# Redesigning a nanobody against an HPt domain-containing protein

The target is an HPt domain-containing protein, and the binder is a nanobody. Residue numbers simply count along each chain as shown.

Target sequence: MAEDSTSREAFNPARLLDIFDGDTPAIRQVIDETITLMRDILAKLAVGTEAARPQCRALVHELKGLSGNVGADQLHALSQEIEARLRDPSRDFSSCGCAELDEPYSRFLAGVERYLASGVSL

Starting nanobody sequence: QVQLQESGGGLEQAGDSLRLSCAASGLNPDDPGAGWFRQAPGKEREFVAYIFSYNGLAYYTNSVKGRFTISRDNAKNTVYLQMNSLKPEDTAVYYCARSSEDEYYLSVDGERYWGQGTQVTVSS

Co-folded model of the target and the binder:
């Protein structure tokens, strides 16, 4: 049964809180560095082609890992799906949906901004 | 089935160096990551260092930045904490923690495993 994408969290801070025992400076550093890495990955995917499929597959795999580590559950789920599509030789690169990653990424950024701006202690 | 064994603790003087080791069995070396935590007498456990296995990036609590380095040896399924310029406030029991899953995030219900701890004591 396909899971409704709106039931997943755009940003779930619980994983980082558990990993770092609520150490706010470490959590902020992880978030900042992760966003920098994600932005770079998405920029490279935006210019990806069939000729660069293996490189794009590796980039999506990395995005999946980053997303899982920081609680970007929507982005993680779609990254996993796109990685599988890129591994399927019967699908053209253009049909794998790399551009679809922009929406859950934007939702993740908005979730992080709301979380940090709330002043909620981590 | 999962076993973590810390070693390398001891009594040191301020300014000394010490390396802690955490050998794991029953865990996949591609687990999400590993960390070091510490608990001083009468205090809550605190985060010290964490390394994500996926990209090798490491993070530290502020009081140890520039002095401590976390690293991994995947062939030995072992995580290290190199502790330089030790201070009396570093005195604590140091615990290693590892994840058990191929998933890229920990579940809330704790698929995190802990060692028994190793004592580090730093005299002034």
């Amino acid at each position: 049964m396909a899971e409704d994408s709106t039931s997943r969290e755009a940003f779930n801070p619980a994983r980082l809180l558990d990993i770092f025992d609520g150490d706010t400076p470490a959590i902020r550093q992880v978030i900042d560095e992760t966003i920098t890495l994600m932005r770079d990955i998405l920029a490279k995917l935006a210019v990806g082609t069939e000729a660069a499929r293996p490189q794009c597959r590796a980039l999506v795999h990395e995005l999946k890992g980053l997303s899982g580590n920081v609680g970007a559950d929507q982005l993680h789920a779609l990254s996993q799906e796109i990685e599988a599509r890129l591994r399927d030789p019967s699908r053209d690169f253009s049909s794998c949906g790399c551009a679809e990653l922009d929406e859950p990424y934007s939702r993740f950024l908005a979730g992080v901004e709301r979380y940090l701006a709330s002043g909620v202690s981590l | 089935q999962v076993q973590l064994q810390e070693s390398g603790g001891g009594l040191e003087q301020a300014g000394d160096s010490l390396r802690l080791s955490c050998a794991a069995s029953g865990l996949n070396p591609d687990d999400p990551g590993a960390g070091w935590f510490r608990q001083a007498p009468g205090k809550e456990r605190e985060f010290v260092a964490y390394i994500f296995s996926y990209n090798g990036l490491a993070y530290y609590t502020n009081s140890v930045k520039g002095r401590f380095t976390i690293s991994r040896d995947n062939a030995k399924n072992t995580v290290y904490l190199q502790m330089n310029s030790l201070k009396p406030e570093d005195t604590a029991v140091y615990y290693c923690a590892r994840s058990s899953e191929d998933e890229y995030y920990l579940s809330v219900d704790g698929e995190r495993y802990w060692g028994q701890g190793t004592q580090v004591t730093v005299s002034s």

All structures and effects described here are computed, with the effects judged from modelled interfaces rather than measured in an experiment.

## Tyr104→Gly / Tyr105→Arg

How would you describe, what the Tyr104→Gly / Tyr105→Arg mutant does to binding? Improvement, according to the prediction, and both replacements carry forward into the parent sequence.

The two residues are neighbors in CDR3. In the starting nanobody, Tyr104 lies against the target's Lys64, and Tyr105 against the target's Arg15 and Gly68. Afterward, Gly104 only grazes His76 and Arg105 only grazes Gln80, so neither new residue earns much directly. The gains appear elsewhere in the binder: Phe37 now also packs against Ile19 of the target, and Arg112 against Asp18. Perhaps removing two bulky rings lets the rest of the interface settle more closely, though the pair was changed together and the credit can't be divided.

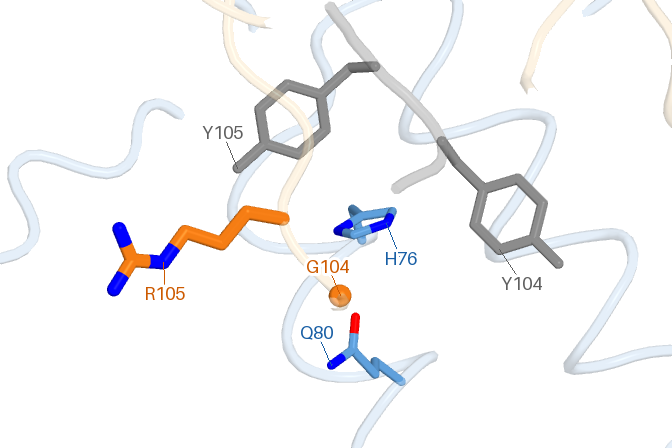
Close-up of Tyr104→Gly / Tyr105→Arg, with the old side chains in gray, the new ones in orange and the target's His76 and Gln80 in blue. Only one of the repeated predictions is pictured each time, with dashes for its possible hydrogen bonds; the text follows the consensus of the predictions, so the two can differ.

## Tyr59→Ile / Glu101→Asp

Would Tyr59→Ile / Glu101→Asp strengthen how the binder grips the target? No, the mutant is predicted to weaken the grip, and the parent sequence stays as it was.

Tyr59, in CDR2, packs on the target's Phe20, Gln29 and Val30 and hydrogen-bonds to Glu33. Ile59 keeps the greasy contacts and adds Ala26, but it has no polar group to offer Glu33. That lost hydrogen bond is a likely part of the decline. In CDR3, Glu101 has only a slight contact with His76, and Asp101 has no lasting one. Arg112 also stops packing on Asp18, and Arg105 now sits near the target's Arg15, which carries the same charge. With two replacements, the blame remains shared.

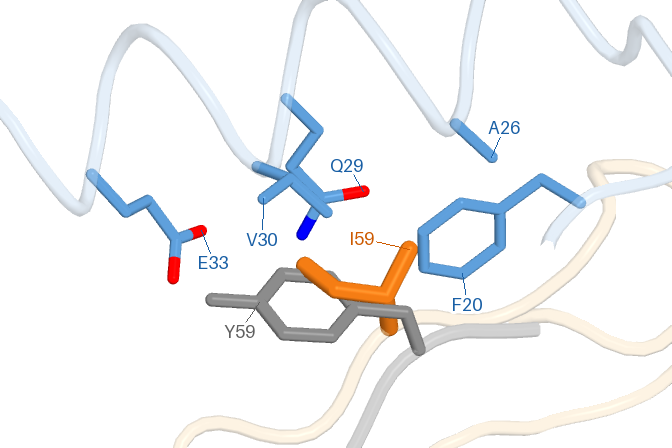
Close-up of Tyr59→Ile, with the target's Phe20, Ala26, Gln29, Val30 and Glu33.

## Phe52→Leu / Tyr59→Phe

Is the effect of Phe52→Leu / Tyr59→Phe on interface affinity enhancing, neutral or detrimental? Detrimental, and by a large margin in the prediction, so neither replacement is kept.

Both positions are in CDR2. In the parent sequence, Phe52 packs on the target's Phe20, Val30 and Asn69, while Tyr59 covers Phe20, Gln29 and Val30 and hydrogen-bonds to Glu33. The model finds no dependable placement for this mutant, so there are no new contacts to compare. One replacement removes an aromatic ring and the other only a hydroxyl group. Either loss could matter, and this mutant alone can't say which does.

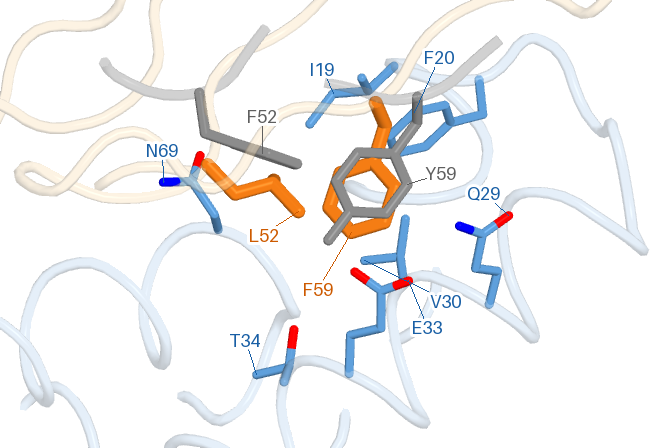
Close-up of Phe52→Leu / Tyr59→Phe, with the target's Ile19, Phe20, Gln29, Val30, Glu33, Thr34 and Asn69.

## Phe52→Met / Arg112→Tyr

Does Phe52→Met / Arg112→Tyr leave the binder binding the target better or worse than the parent sequence? Much worse, the model predicts, and the parent sequence is unchanged.

Phe52 is the CDR2 ring that rests on Phe20, Val30 and Asn69 of the target. Arg112, in CDR3, forms a salt bridge with the target's Asp18 and also hydrogen-bonds to that residue's backbone. Methionine is greasy but not aromatic, and tyrosine has no positive charge with which to answer an aspartate. Those losses plausibly contribute, but the predicted complex is too uncertain to show what either new side chain does, and the two effects can't be separated.

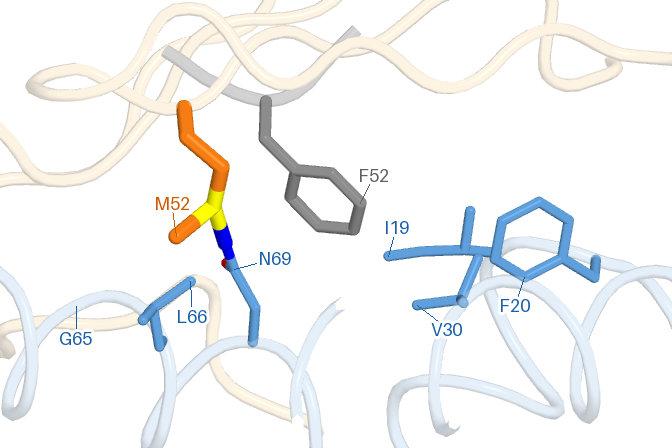
Close-up of Phe52→Met, with the target's Ile19, Phe20, Val30, Gly65, Leu66 and Asn69.

## Tyr54→Leu / Val108→Pro

Could Tyr54→Leu / Val108→Pro cost the binder some of its grip on the target? No, the grip is predicted to tighten, and both replacements join the parent sequence.

Position 54 is in CDR2, where both the old tyrosine and the new leucine pack on the target's Gly65. Position 108 is in CDR3. There Val108 touches the target's Ala14, while Pro108 has no steady contact with the target. The visible gain is at a residue that wasn't changed: Arg112 picks up a salt bridge with the target's Asp21. A smaller, purely greasy side chain evidently is tolerated beside Gly65, but the contacts don't reveal which replacement brings the improvement.

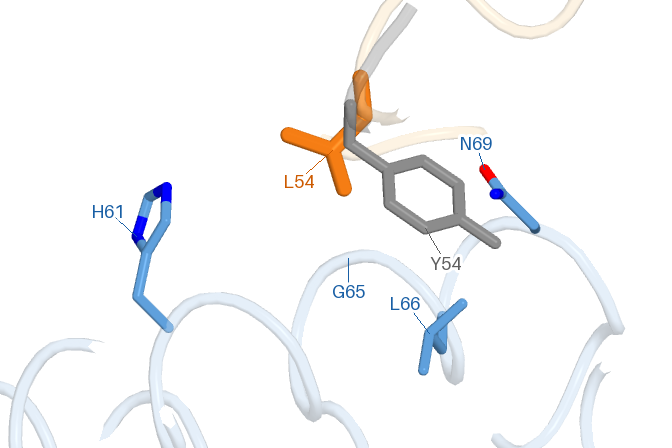
Close-up of Tyr54→Leu, with the target's His61, Gly65, Leu66 and Asn69.

## Asn28→Thr

What is the binding consequence of the Asn28→Thr mutant? Improvement, again as a prediction, and Thr28 is carried forward.

Residue 28 is in CDR1 and has no steady contact with the target either before or after the change. Elsewhere, the side chain of Arg112 gains a hydrogen bond to the backbone of the target's Ile19, while Tyr59 gives up its packing on Phe20. Any benefit must therefore be indirect. The contacts don't explain how a replacement at this distance produces it.

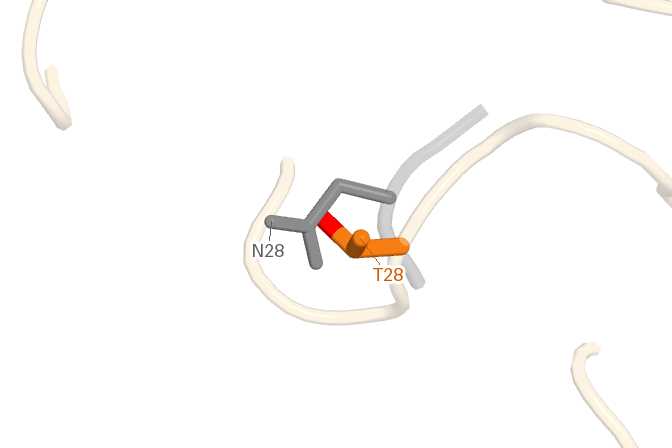
Close-up of Asn28→Thr, where no target residue is close enough to be drawn.

## Leu57→Arg / Tyr59→Leu

Would Leu57→Arg / Tyr59→Leu strengthen how the binder grips the target? No, it is predicted to weaken the grip severely, and the parent sequence stands.

Both residues belong to CDR2. Leu57 makes only marginal contact with the target's Glu33 and Leu37. Tyr59 does more, packing on Gln29, Val30 and Glu33 and hydrogen-bonding to Glu33. Leucine at 59 can't make that hydrogen bond, which may account for some of the loss. An arginine at 57 might seem welcome near a glutamate, but no rescue shows in the prediction, and the mutant's placement is too unreliable to reveal where the new charge goes.

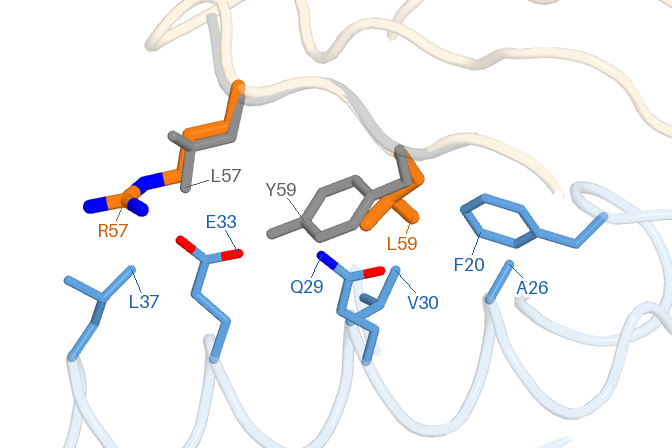
Close-up of Leu57→Arg / Tyr59→Leu, with the target's Phe20, Ala26, Gln29, Val30, Glu33 and Leu37.

## Asn55→Gly

Should Asn55→Gly be classed as enhancing, neutral or detrimental to interface affinity? Detrimental, with a large predicted loss, so Asn55 stays.

This CDR2 residue looks minor, since Asn55 only skims the target's Leu37 and Leu66. Gly55 has no side chain and no steady contact, yet the whole binder shifts on the target. In the new pose, Leu106 no longer packs on Asn69, and Arg112 loses its salt bridge with Asp21. Arg105 also moves away from the like-charged Arg8, but that relief doesn't make up the difference. The damage seems to come mainly from the shift, rather than from the few contacts Asn55 makes itself.

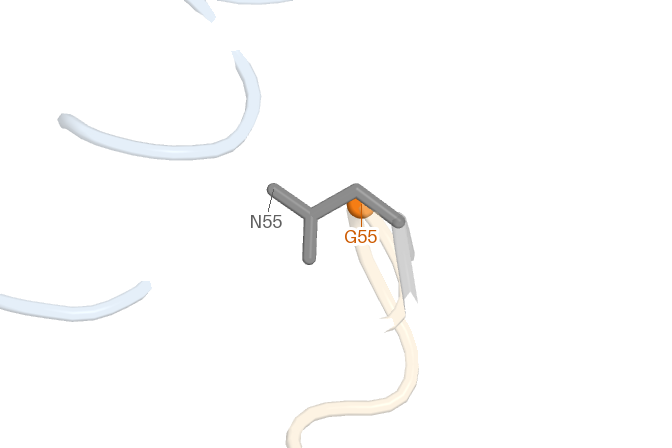
Close-up of Asn55→Gly, where no target residue is close enough to be drawn.

## Phe52→Leu

Does Phe52→Leu, now on its own, leave the binder binding better or worse than the parent sequence? Far worse in the prediction, and Phe52 is retained.

The CDR2 phenylalanine packs on Phe20, Val30 and Asn69 of the target. Leucine is also greasy, but it is smaller and lacks the flat aromatic ring, so it probably fills this site less well. The model can't place the mutant with confidence, which leaves the details open. Still, this single replacement shows that losing Phe52 is enough to cause a large predicted decline.

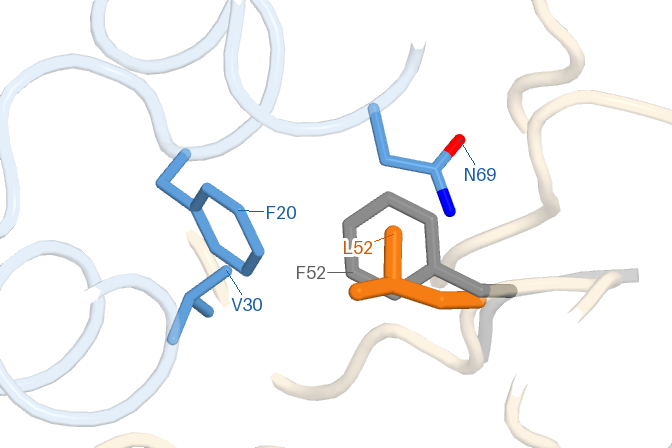
Close-up of Phe52→Leu, with the target's Phe20, Val30 and Asn69.

## Tyr59→Trp

Could Tyr59→Trp cost the binder some of its grip on the target? Yes, the grip is predicted to loosen greatly, and the parent sequence keeps its tyrosine.

In CDR2, Tyr59 packs on the target's Gln29, Val30 and Glu33 and hydrogen-bonds to Glu33. Tryptophan is aromatic too, and it can still form hydrogen bonds, but it is considerably larger. Its bulk is the likeliest problem, although no trustworthy pose emerges to confirm a clash.

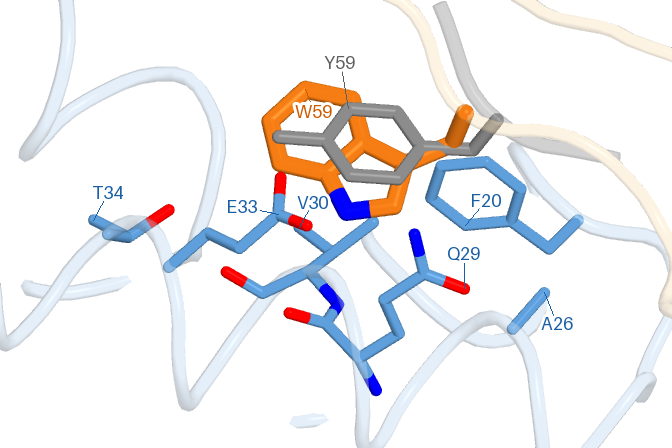
Close-up of Tyr59→Trp, with the target's Phe20, Ala26, Gln29, Val30, Glu33 and Thr34.

## Tyr50→Arg / Leu54→Phe

What verdict describes the binding consequence of the Tyr50→Arg / Leu54→Phe mutant? Decline, and a steep one by prediction, so neither replacement is adopted.

These are two more CDR2 positions. Tyr50 packs on the target's Ile19 and Phe20, and Leu54 on Gly65 and Leu66. Arginine puts a charge where the binder had an aromatic ring against greasy residues, a plausible mismatch. Phenylalanine stays greasy but takes up more room than leucine. The model doesn't settle on a believable arrangement, so the share each replacement has in the loss is unknown.

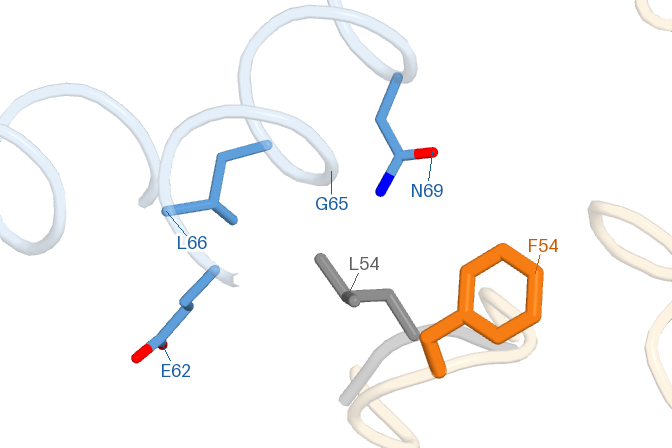
Close-up of Leu54→Phe, with the target's Glu62, Gly65, Leu66 and Asn69.

## Tyr50→His / Arg112→Lys

Would Tyr50→His / Arg112→Lys strengthen the binder's hold on the target? No, the hold is predicted to become much weaker, and the parent sequence is unchanged.

In CDR2, His50 keeps the packing of Tyr50 on the target's Ile19 and Phe20. The clearer losses are in CDR3. Arg112 has salt bridges with Asp18 and Asp21 and hydrogen bonds to the backbones of Asp18 and Ile19. Lys112 retains only the Asp18 salt bridge and backbone hydrogen bond. Leu106 also stops packing on Asn69. Lysine has the same charge but evidently doesn't reproduce arginine's wider set of contacts, a likely contributor, though His50 can't be cleared.

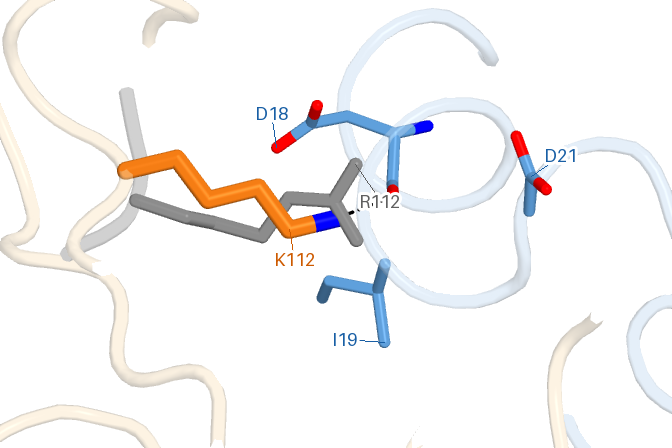
Close-up of Arg112→Lys, with the target's Asp18, Ile19 and Asp21.

## Tyr59→Glu

Is Tyr59→Glu enhancing, neutral or detrimental for interface affinity? Detrimental, the prediction says, so Tyr59 remains.

Glu59 still packs on the target's Gln29 and Val30 from its place in CDR2. What changes is its relationship with Glu33: a hydrogen bond gives way to two negative charges close together. That repulsion is a natural explanation for the weaker predicted binding, and here no second replacement complicates the reading.

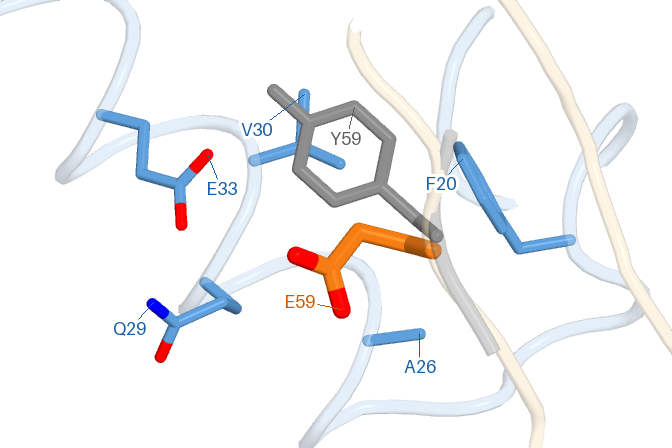
Close-up of Tyr59→Glu, with the target's Phe20, Ala26, Gln29, Val30 and Glu33.

## Arg112→Met

Does the binder hold the target better or worse than the parent sequence after Arg112→Met? Far worse, by prediction, and Arg112 is kept.

The CDR3 arginine bridges to the target's Asp18 and Asp21 and hydrogen-bonds to the backbones of Asp18 and Ile19. Met112 has no charge, and all of that is replaced by packing on Ile19. Framework residue Arg45 loses its own salt bridge with Asp21 as well. Tyr59 regains contact with Phe20, but this doesn't offset the damage. Losing a positive charge beside two aspartates is the probable main cause.

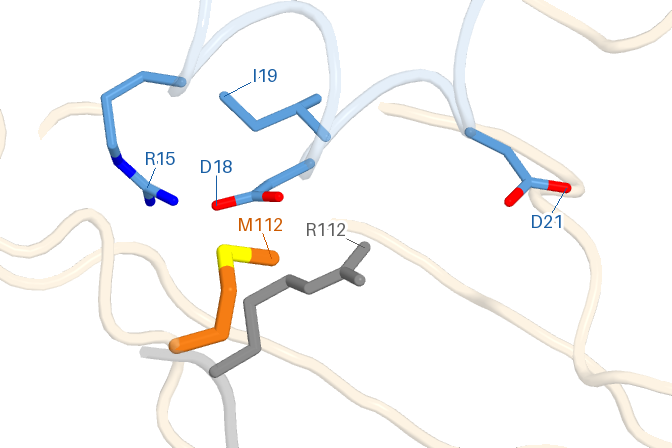
Close-up of Arg112→Met, with the target's Arg15, Asp18, Ile19 and Asp21.

## Tyr59→Ala / Leu106→Ser

Could Tyr59→Ala / Leu106→Ser cost the binder some of its grip? Yes, the grip is predicted to loosen, and both replacements are dropped.

In CDR2, Ala59 touches the target's Phe20 and Ala26 but gives up Gln29, Val30 and the hydrogen bond to Glu33. In CDR3, Leu106 packs on Arg15, Ile19 and Asn69, whereas Ser106 just brushes Arg15. Some compensation appears in the binder: Leu57 packs on Val30, Asn62 packs on Pro25, and the backbone of Ala58 hydrogen-bonds to Gln29. Two smaller side chains probably leave too little contact overall, but their separate costs are unknown.

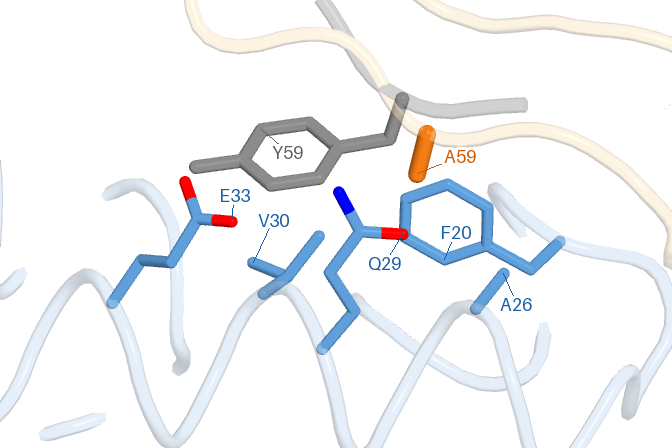
Close-up of Tyr59→Ala, with the target's Phe20, Ala26, Gln29, Val30 and Glu33.

## Phe52→Val

What does the Phe52→Val mutant do to binding? Decline, and a large one in the model, so the parent sequence holds on to Phe52.

The CDR2 ring again covers the target's Phe20, Val30 and Asn69. Valine is greasy but much smaller and not aromatic, so it likely leaves part of that surface uncovered. The predicted pose is too doubtful to show which contacts survive.

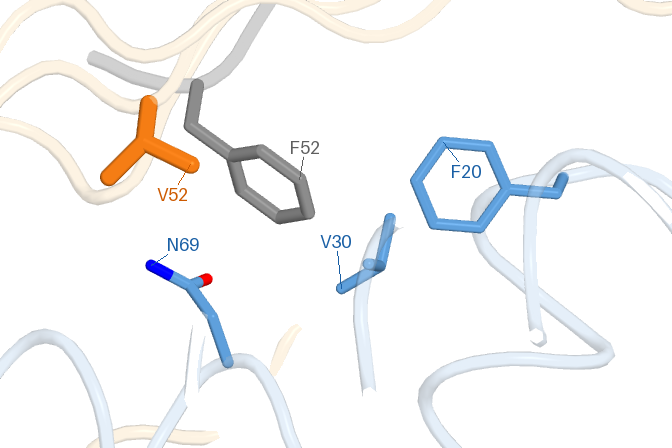
Close-up of Phe52→Val, with the target's Phe20, Val30 and Asn69.

## Asn55→Tyr / Tyr59→Lys

Would Asn55→Tyr / Tyr59→Lys strengthen how the binder grips the target? No, a much weaker grip is predicted, and neither replacement is retained.

Both are CDR2 positions. Asn55 lightly touches the target's Leu37 and Leu66, where tyrosine is far bulkier. Tyr59 packs on Gln29, Val30 and Glu33 and hydrogen-bonds to Glu33. Lysine's positive charge could in principle suit Glu33, but it brings no aromatic ring for the neighboring surface. With no reliable pose, the contacts can't say which replacement does the harm.

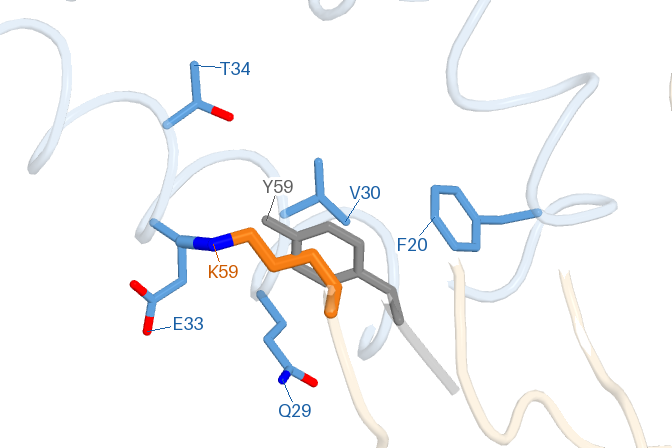
Close-up of Tyr59→Lys, with the target's Phe20, Gln29, Val30, Glu33 and Thr34.

## The best design

The best design is the parent sequence that emerges from Asn28→Thr. It combines Tyr104→Gly, Tyr105→Arg, Tyr54→Leu, Val108→Pro and Asn28→Thr, and it is predicted to bind far better than the starting nanobody.

Final nanobody sequence: QVQLQESGGGLEQAGDSLRLSCAASGLTPDDPGAGWFRQAPGKEREFVAYIFSLNGLAYYTNSVKGRFTISRDNAKNTVYLQMNSLKPEDTAVYYCARSSEDEGRLSPDGERYWGQGTQVTVSS

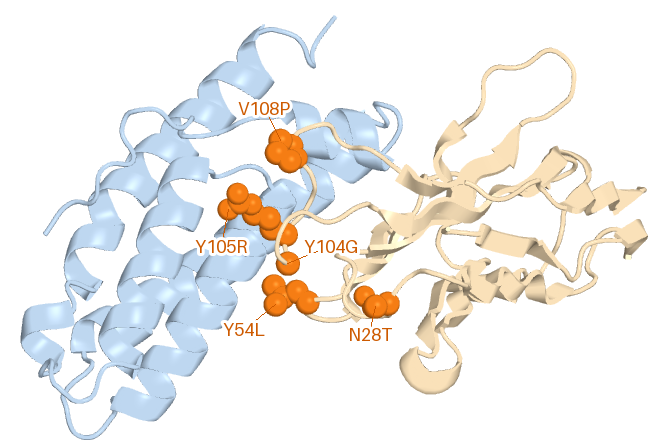
The whole final complex, with the target in pale blue, the binder in pale orange and the side chains that differ from the start as orange spheres.

## What this target wants from a binder

The predictions favor an aromatic, greasy patch in CDR2 facing the target's Ile19, Phe20 and Val30. Position 52 wants phenylalanine: leucine and valine each fail alone, and methionine fails in company. Position 50 does well with tyrosine, though arginine and histidine were tried only alongside other changes.

Position 59 favors tyrosine, which pairs packing with a hydrogen bond to Glu33. Tryptophan and glutamate each hurt on their own, and no other replacement there helps, although those came in pairs. Avoid a negative charge facing Glu33.

In CDR3, position 112 wants arginine to answer Asp18 and Asp21. Methionine alone is costly, and lysine looks insufficient, with some doubt because Tyr50 changed too. Arg45 adds another positive charge near Asp21, but was never varied. Leu106 appears useful for its greasy packing, on less certain evidence.

Leucine suits position 54 beside Gly65 and Leu66, within a pair that improves the prediction. Keep asparagine at 55, since glycine there shifts the whole pose. Finally, Thr28 is a reminder that a residue can matter in the model without touching the target at all.